Minibinder design against a fungal carbohydrate phosphatase

Target, a carbohydrate phosphatase from Agaricomycetes: MDGLMLDSERVYTEANGAIIKRYGHDYTWDIKSSMMGKPEREGATWLLNRFPDIPLSIDEFITERRAIQDALWPTCQVLPGIRKLVEHLAKHKIPMAVATGSIRRNYNLKAVHHPKVFDLFENRVICGDDPRLKGLGKPRPDIFLLAAELLGREVGTGEVDLLDAEGKEGKALIEERARGLVLEDSTNGLEAGQRAGMKTIWVPDEKLRALAPTETYGADCILESLEQFKPEEWGLPPYDS

Starting 70-residue binder: FIEREGGRLYVELPLAYRDSNGRLKVKYKFLYFDLEEMDEDQVREKYFRLLRRFLEAYRNGEEFGDDDLN

Modelled complex:
């Protein structure tokens, strides 16, 4: 969801920037590039070590950042190509789910102003704080396997490489998982999809892509934008154009 | 919104306050609304309005406390 469906990376940038600006610092691209991909607490630690004159504890920084983010989540916009894709899948009754690292509280704030997209998922939304995940997050496969179960797919649990490919049951699970399609902007999400044994489309942020332009991370397809997505290449009905 | 419990909605709202050293700090406060007095849409609208006012105060280095919640 974040960075794939919504422009939420802007919110993280604005929140970090707003805090350090109060202490006379600018949130430059160099700082942002060092922060990208870090877990919340690790990122806070790194940024406060970078600016030791900021008189905030890590917990105080995280609290301020979350408060600023809360005010900004409702301003998120749907990224290009997402509404067309989601409406198309819904029209053709193709099973779809949101599998997001966001906690449910934050998902609700992010999605609330875009009902034309997010209502089409109904209750098929797995958030990072779902107790069924037992705290297991991307790059682990658990969230995508749980999402497939919500869609009524019998995919089993655990790493695809641990399934018995020579047994009847294990072979059936591997084949069922391979019918899944994961769209992700992050390398952790991409890895999670691969470890689940699903097909993966990587839609990286342009600036993240530029940091390692030859790297594919094993994605089955790489798109610059979901505007480039061709459903028929994946066994789905083509767009109506 | 945080959660619905019976005839109430609970929301979590950030406040900006100055500590004993005069530094602007942030904390969360839970508010609840009786659904017999305000419907869910009115609560949601107020919640988002207060979030916007919080962010404006925070960016200006200003407090946003209990007196601002009306």
């Amino acid at each position: 969801m974040d960075g794939l469906m919504l422009d939420s990376e802007r919110v993280y940038t604005e929140a970090n920037g707003a805090i350090i600006k109060r202490y006379g610092h600018d949130y430059t691209w160099d700082i942002k590039s060092s922060m990208m991909g870090k877990p919340e607490r690790e990122g806070a630690t790194w940024l406060l070590n970078r600016f030791p004159d900021i008189p905030l504890s890590i917990d105080e920084f995280i609290t301020e950042r979350r408060a600023i983010q809360d005010a900004l989540w409702p301003t998120c916009q749907v990224l290009p190509g997402i509404r067309k894709l989601v409406e198309h899948l819904a029209k053709h009754k193709i099973p779809m789910a949101v599998a997001t690292g966001s906690i449910r509280r934050n998902y609700n704030l992010k999605a609330v102003h875009h009902p034309k997209v997010f209502d089409l998922f109904e209750n098929r939304v797995i958030c990072g704080d779902d107790p069924r995940l037992k705290g297991l997050g991307k790059p682990r496969p658990d969230i995508f396997l749980l999402a497939a179960e919500l869609l009524g797919r019998e995919v089993g649990t655990g790493e695809v490489d641990l399934l018995d490919a020579e047994g009847k049951e294990g072979k059936a699970l591997i084949e069922e998982r391979a019918r899944g399609l994961v769209l992700e902007d992050s390398t952790n999400g991409l890895e999670a999809g691969q470890r689940a044994g699903m097909k993966t489309i990587w839609v990286p942020d342009e600036k993240l892509r530029a940091l390692a332009p030859t790297e594919t991370y094993g994605a089955d397809c790489i798109l610059e934008s979901l505007e480039q997505f061709k459903p028929e290449e994946w066994g789905l009905p083509p767009y109506d154009s | 919104f945080i959660e619905r419990e019976g005839g109430r909605l609970y929301v979590e709202l950030p406040l900006a306050y100055r500590d004993s050293n005069g530094r602007l700090k942030v904390k969360y406060k839970f508010l609840y609304f009786d659904l017999e007095e305000m419907d869910e849409d009115q609560v949601r609208e107020k919640y988002f309005r207060l979030l916007r006012r919080f962010l404006e105060a925070y960016r200006n280095g200003e407090e946003f406390g209990d007196d601002d919640l009306n």

The site was mostly helical. The binder's helix lay across target Ala67, Ile68, Ala71 and Leu72, reaching Pro74 and Val112 at one end and Glu14 and Arg22 at the other. A binder strand ran alongside, from target Pro55 to Asp70.

All structures were modeled, so every effect on binding is a prediction, not a measurement. Each binder mutant was compared with the baseline, the best design up to that point, and its mutations were kept only where stated.

1. L24A with Y28F ranked far worse. Binder Tyr28 had hydrogen-bonded to target Asp70 and the backbone of Arg66 and Ala67; phenylalanine, lacking the hydroxyl, kept only contact with Ala67. Binder Ala24 hardly reached target Arg22, where leucine had rested, and the binder moved. Either loss could have been responsible.

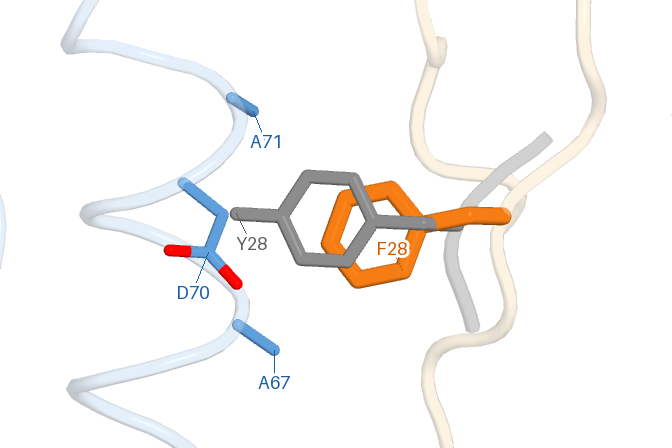
Y28F near target Ala67, Asp70 and Ala71, with the old binder overlaid on the new pose (old side chain gray, new orange, target residues blue). Dashes in these pictures mark polar contacts in a single prediction; the discussion ignores those that don't recur across predictions.

2. Y28Q with L35E ranked better and became the baseline. Binder Gln28 lost the tyrosine's hydrogen bonds, and loop position 35 stayed off the target. Elsewhere, binder Phe1 gained contact with target Asn108 and Leu109, while binder Tyr47 traded Leu109 for a hydrogen bond to target Arg105. These gains may have outweighed the loss.

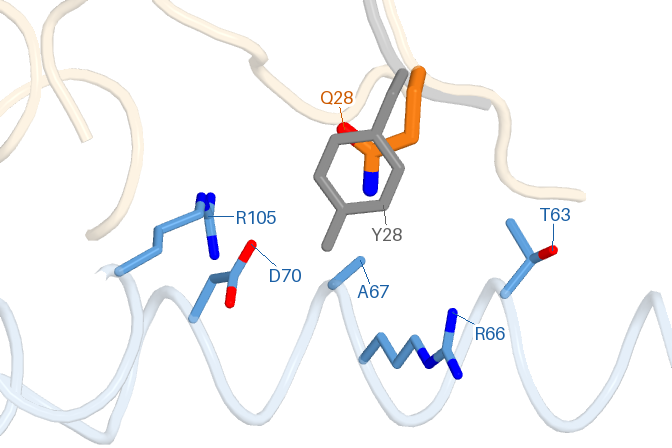
Y28Q with target Thr63, Arg66, Ala67, Asp70 and Arg105.

3. Q28Y with F30K was predicted to bind more tightly, giving a new baseline that retained Glu35. The restored binder Tyr28 recovered its hydrogen bonds and its packing against target Thr63 and Ala67, and binder Val26 also reached Thr63. That recovery was a plausible cause, although Lys30, which made no lasting contact, may have helped indirectly.

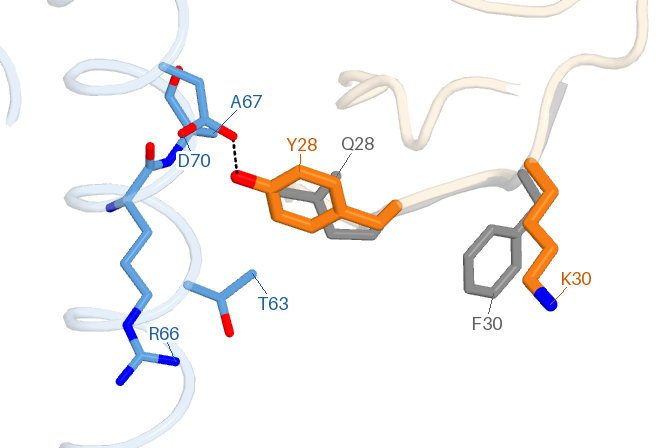
Q28Y and F30K with target Thr63, Arg66, Ala67 and Asp70.

4. R23K with F54Y ranked worse. Binder Lys23 replaced packing against target Pro55 with a bond to its backbone and a salt bridge to target Glu60, while binder Lys25 lost its packing against Glu60. Binder Tyr54 still touched target Ala67. The added polar contacts brought no net benefit.

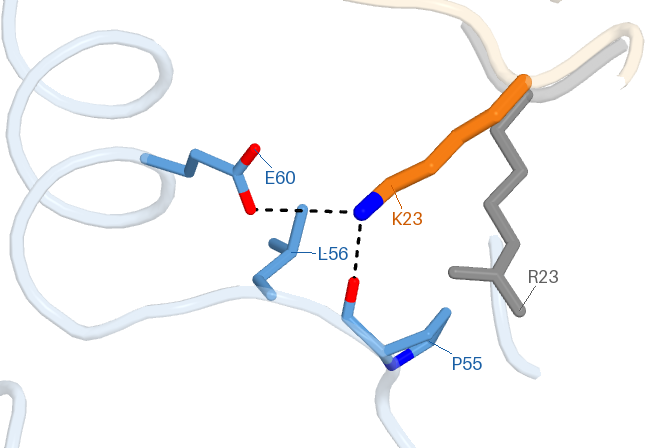
R23K beside target Pro55, Leu56 and Glu60.

5. F54Y with L55D was predicted to impair binding severely, and the binder could not be placed reliably. Binder Leu55 had covered target Ile68, Ala71 and Leu72, next to Phe54 on target Ala67. Since Tyr54 had allowed docking in mutant 4, a charge facing this nonpolar patch was the likelier problem.

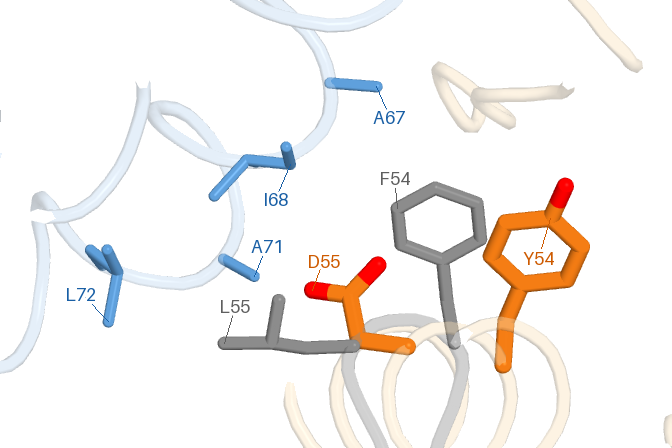
L55D and F54Y overlaid on the earlier pose, with target Ala67, Ile68, Ala71 and Leu72.

6. E12Q with F48L left the ranking essentially unchanged. Binder position 12 only grazed target Arg105 with either residue. Binder Leu48 kept the phenylalanine's contacts with target Pro74 and Val112 but lost His113, suggesting that an aromatic ring was dispensable there.

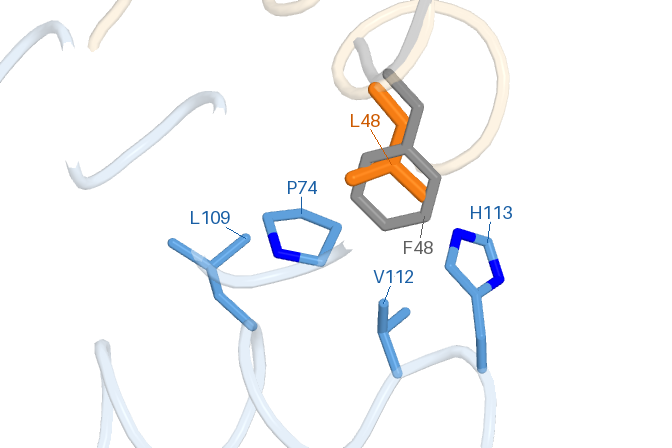
F48L among target Pro74, Leu109, Val112 and His113.

7. V26I with F48D was predicted to bind more weakly. Binder Ile26 preserved contact with target Thr63 and Glu64. Binder Asp48, short and charged, lost target Val112 and scarcely reached Pro74 or His113, probably the greater cost. The hydrogen bonds from binder Tyr47 and Tyr58 to target Arg105 and Arg22 also disappeared.

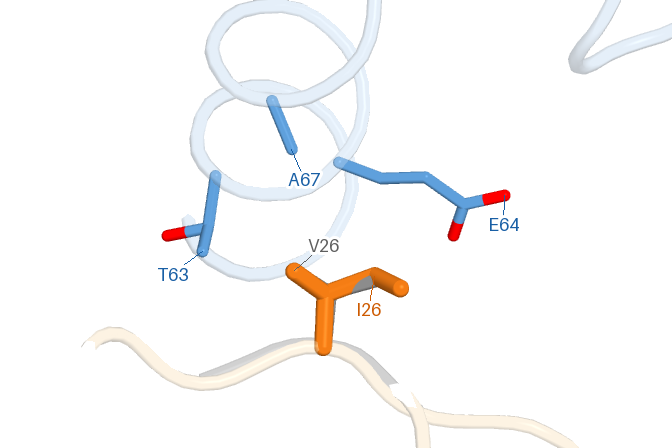
V26I beside target Thr63, Glu64 and Ala67.

8. V26S with F48Q ranked much worse. Binder Ser26 lost target Thr63, Gln48 retained only target His113, and binder Phe1 left target Val112. Both mutations replaced nonpolar packing groups with polar ones, and their effects could not be separated.

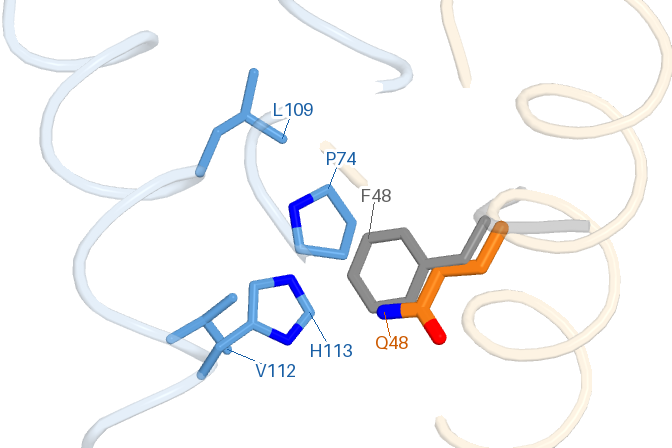
F48Q among target Pro74, Leu109, Val112 and His113.

9. For P14A with Y47W, predicted binding was far weaker, with no dependable docking. Binder Pro14 had touched target Ala67, and Tyr47 had bonded to target Arg105. Tryptophan is bulkier and lacks the hydroxyl, while removing proline may have altered the strand.

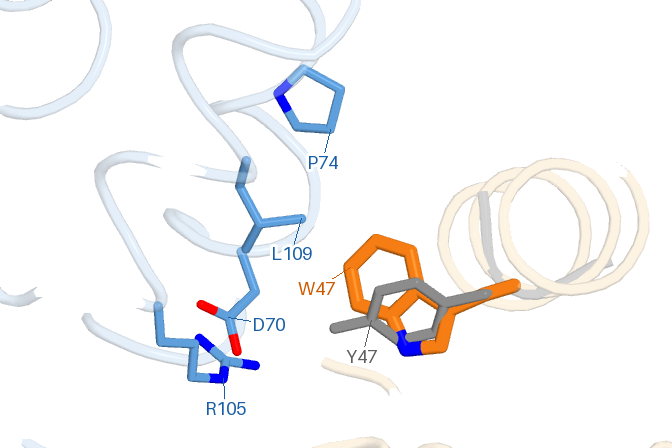
Y47W overlaid on the earlier pose, with target Asp70, Pro74, Arg105 and Leu109.

10. R23K with L51Y ranked far below the baseline. Binder Tyr51 kept the leucine's contacts with target Asp70 and Ala71 and added a hydrogen bond to Asp70. Binder Lys23 touched target Pro55 and bonded to its backbone. The contacts did not explain the drop.

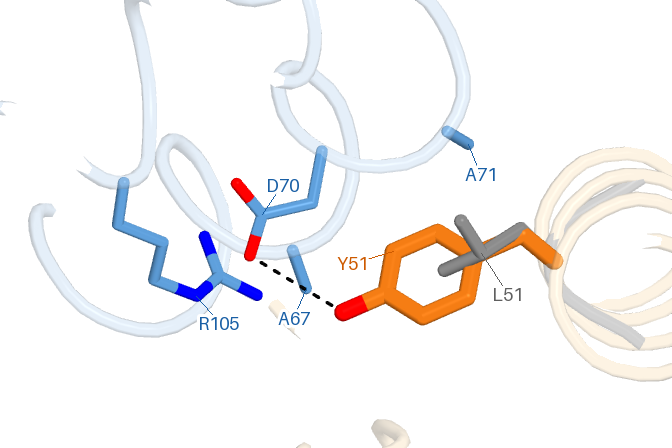
L51Y with target Ala67, Asp70, Ala71 and Arg105.

11. L51K with R59E was predicted to weaken binding greatly, leaving the binder's placement uncertain. Binder Arg59 had formed a salt bridge with target Glu14, which glutamate would be expected to repel. Binder Lys51 might have paired with target Asp70, but it replaced a nonpolar cover over target Ala71.

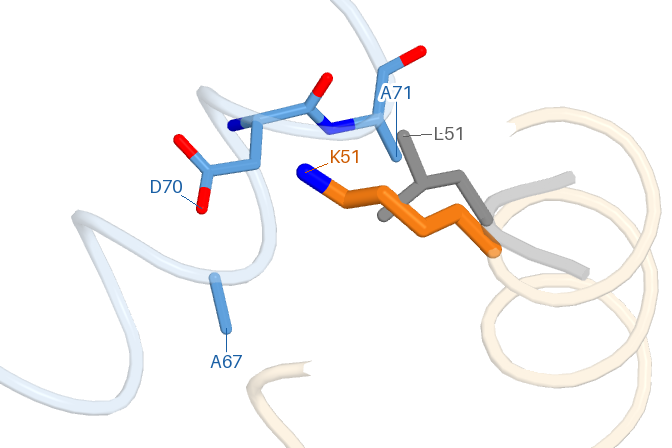
L51K overlaid on the earlier pose, with target Ala67, Asp70 and Ala71.

12. R44Q with L51F also ranked far worse. Binder position 44 remained marginal to target Val112, and Phe51 still met target Asp70 and Ala71. Contacts explained little, but together with mutant 10 this suggested that rings fitted position 51 less well than leucine.

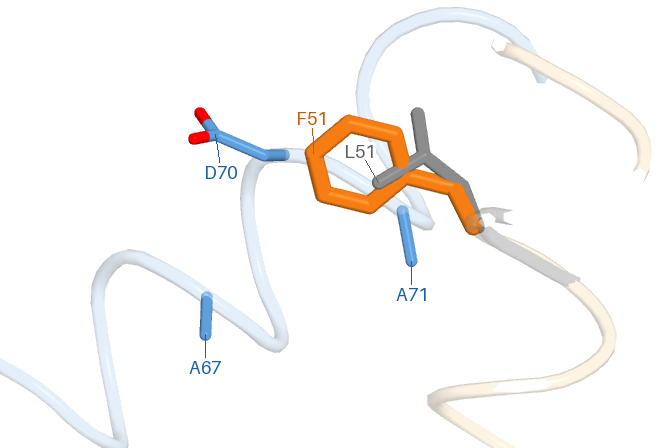
L51F beside target Ala67, Asp70 and Ala71.

13. E12L with F54Y was predicted to bind much more weakly and gave no trustworthy complex. Binder Glu12 had only brushed target Arg105, and Phe54 had rested against target Ala67. Tyr54 had docked in mutant 4, so leucine on the strand or the combination may have been the obstacle.

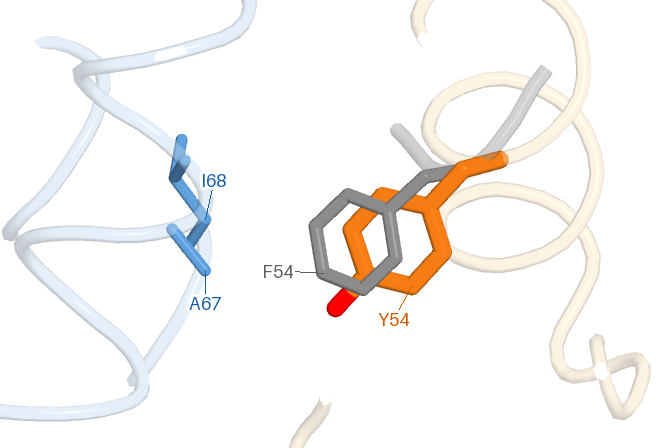
F54Y overlaid on the earlier pose, near target Ala67 and Ile68.

14. L24D with Y47M ranked much worse. Binder Asp24 exchanged packing against target Arg22 for a salt bridge and touched target Ile68, but sat near the like charge of target Glu64. Binder Met47 lost the bond to target Arg105. Repulsion and lost contacts may have outweighed the new bridge.

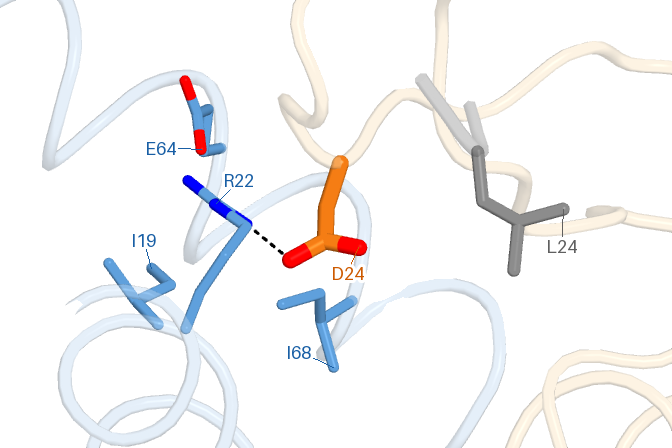
L24D with target Ile19, Arg22, Glu64 and Ile68, the old binder overlaid on the new pose.

15. R23L with F54H brought a large predicted loss of binding and no reliable binding arrangement. Binder Arg23 had lain against target Pro55, and Phe54 against target Ala67. Histidine's smaller, polar ring probably suited that alanine less well, though Leu23 could also have contributed.

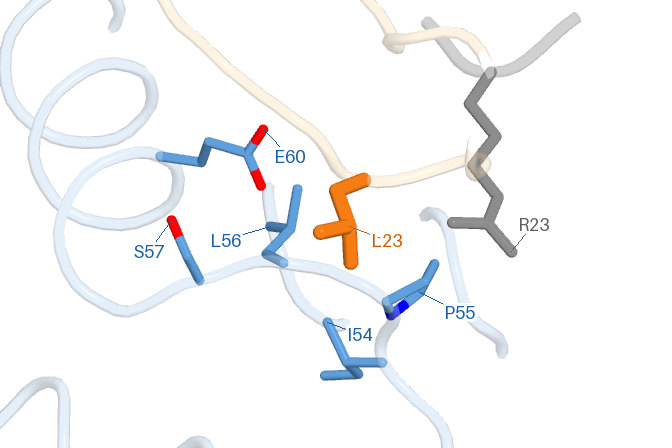
R23L overlaid on the earlier pose, with target Pro55, Leu56 and Glu60.

16. R44V with F54M ranked far worse. Binder position 44 lost its faint contact with target Val112, Met54 failed to hold target Ala67, and binder Arg59 lost its bridge to target Glu14. A flexible chain may have been a poor substitute for the phenyl ring.

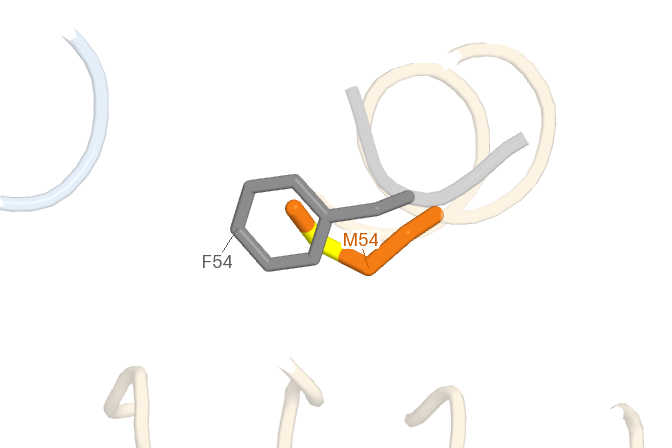
F54M with the old binder overlaid on the new pose and no target residue close enough to draw.

17. F48M with Y58R was predicted to impair binding greatly. Binder Tyr58 had touched target Ala18 and Ile68 and hydrogen-bonded to both Arg22 and Glu64. Arginine bridged to Glu64, but lost Ala18 and Ile68 and brought positive charge close to Arg22, a likely penalty. Binder Met48 also lost target Val112.

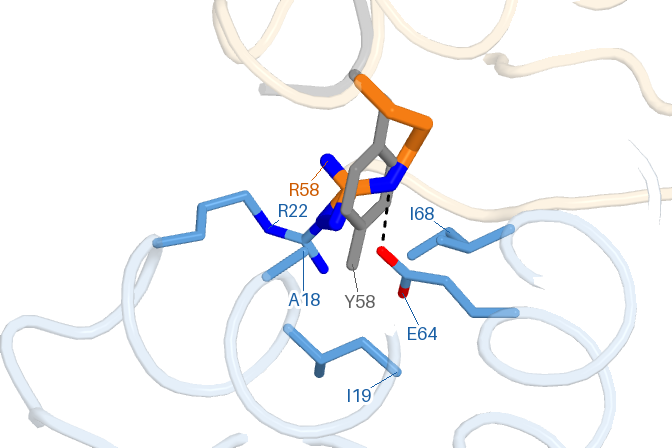
Y58R among target Ala18, Ile19, Arg22, Glu64 and Ile68.

18. L24D with K25Q ranked far below the baseline. The binder settled differently, with its Asp24 away from target Arg22 and its Gln25 unable to replace the lysine's salt bridge to target Glu60. Binder Tyr58 lost its bond to Arg22, suggesting that disruption spread from strand to helix.

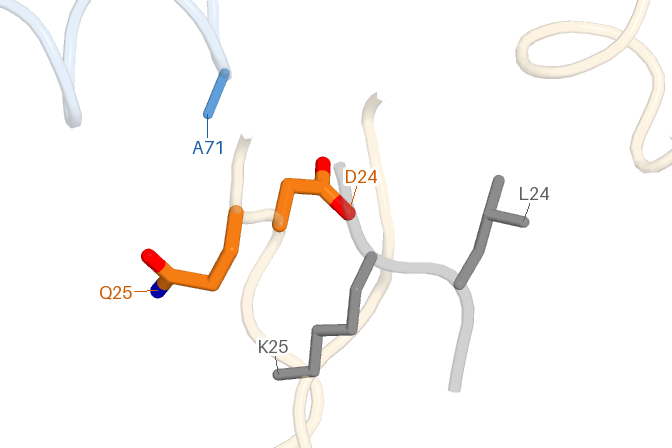
K25Q and L24D with target Ala71, the old binder overlaid on the new pose.

The best design overall was mutant 3: FIEREGGRLYVELPLAYRDSNGRLKVKYKKLYFDEEEMDEDQVREKYFRLLRRFLEAYRNGEEFGDDDLN

It ranked far better than the start and had a confidently predicted interface, yet differed only by F30K and L35E. Neither residue held a contact with the target, so their benefit was presumably indirect, perhaps through the binder's fold.

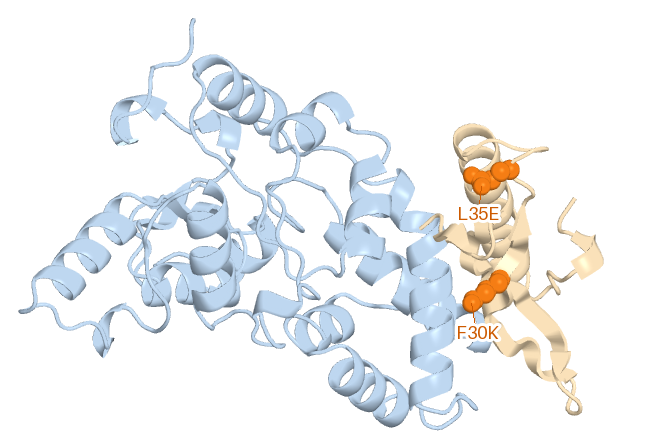
The final complex, with the target pale blue, the binder pale orange and the side chains changed from the start as orange spheres.

With mutations tested in pairs, individual preferences remained inferences. The predictions favored a nonpolar binder core of Leu51, Phe54 and Leu55 over target Ala67, Ile68, Ala71 and Leu72, with phenylalanine or leucine at 48 against Pro74 and Val112. Binder Phe1, Pro14, Leu24 and Val26 extended the packing. Tyrosines suited binder positions 28, 47 and 58, bonding to target Asp70, Arg105 and the Arg22 and Glu64 pair, respectively. Positive binder residues at 25 and 59 matched target Glu60 and Glu14.

The predictions argued against charged or polar replacements in the core, rings at binder position 51, aspartate at 24 and arginine at 58. They favored preserving close packing and the existing polar partners over adding new hydrogen bonds or salt bridges.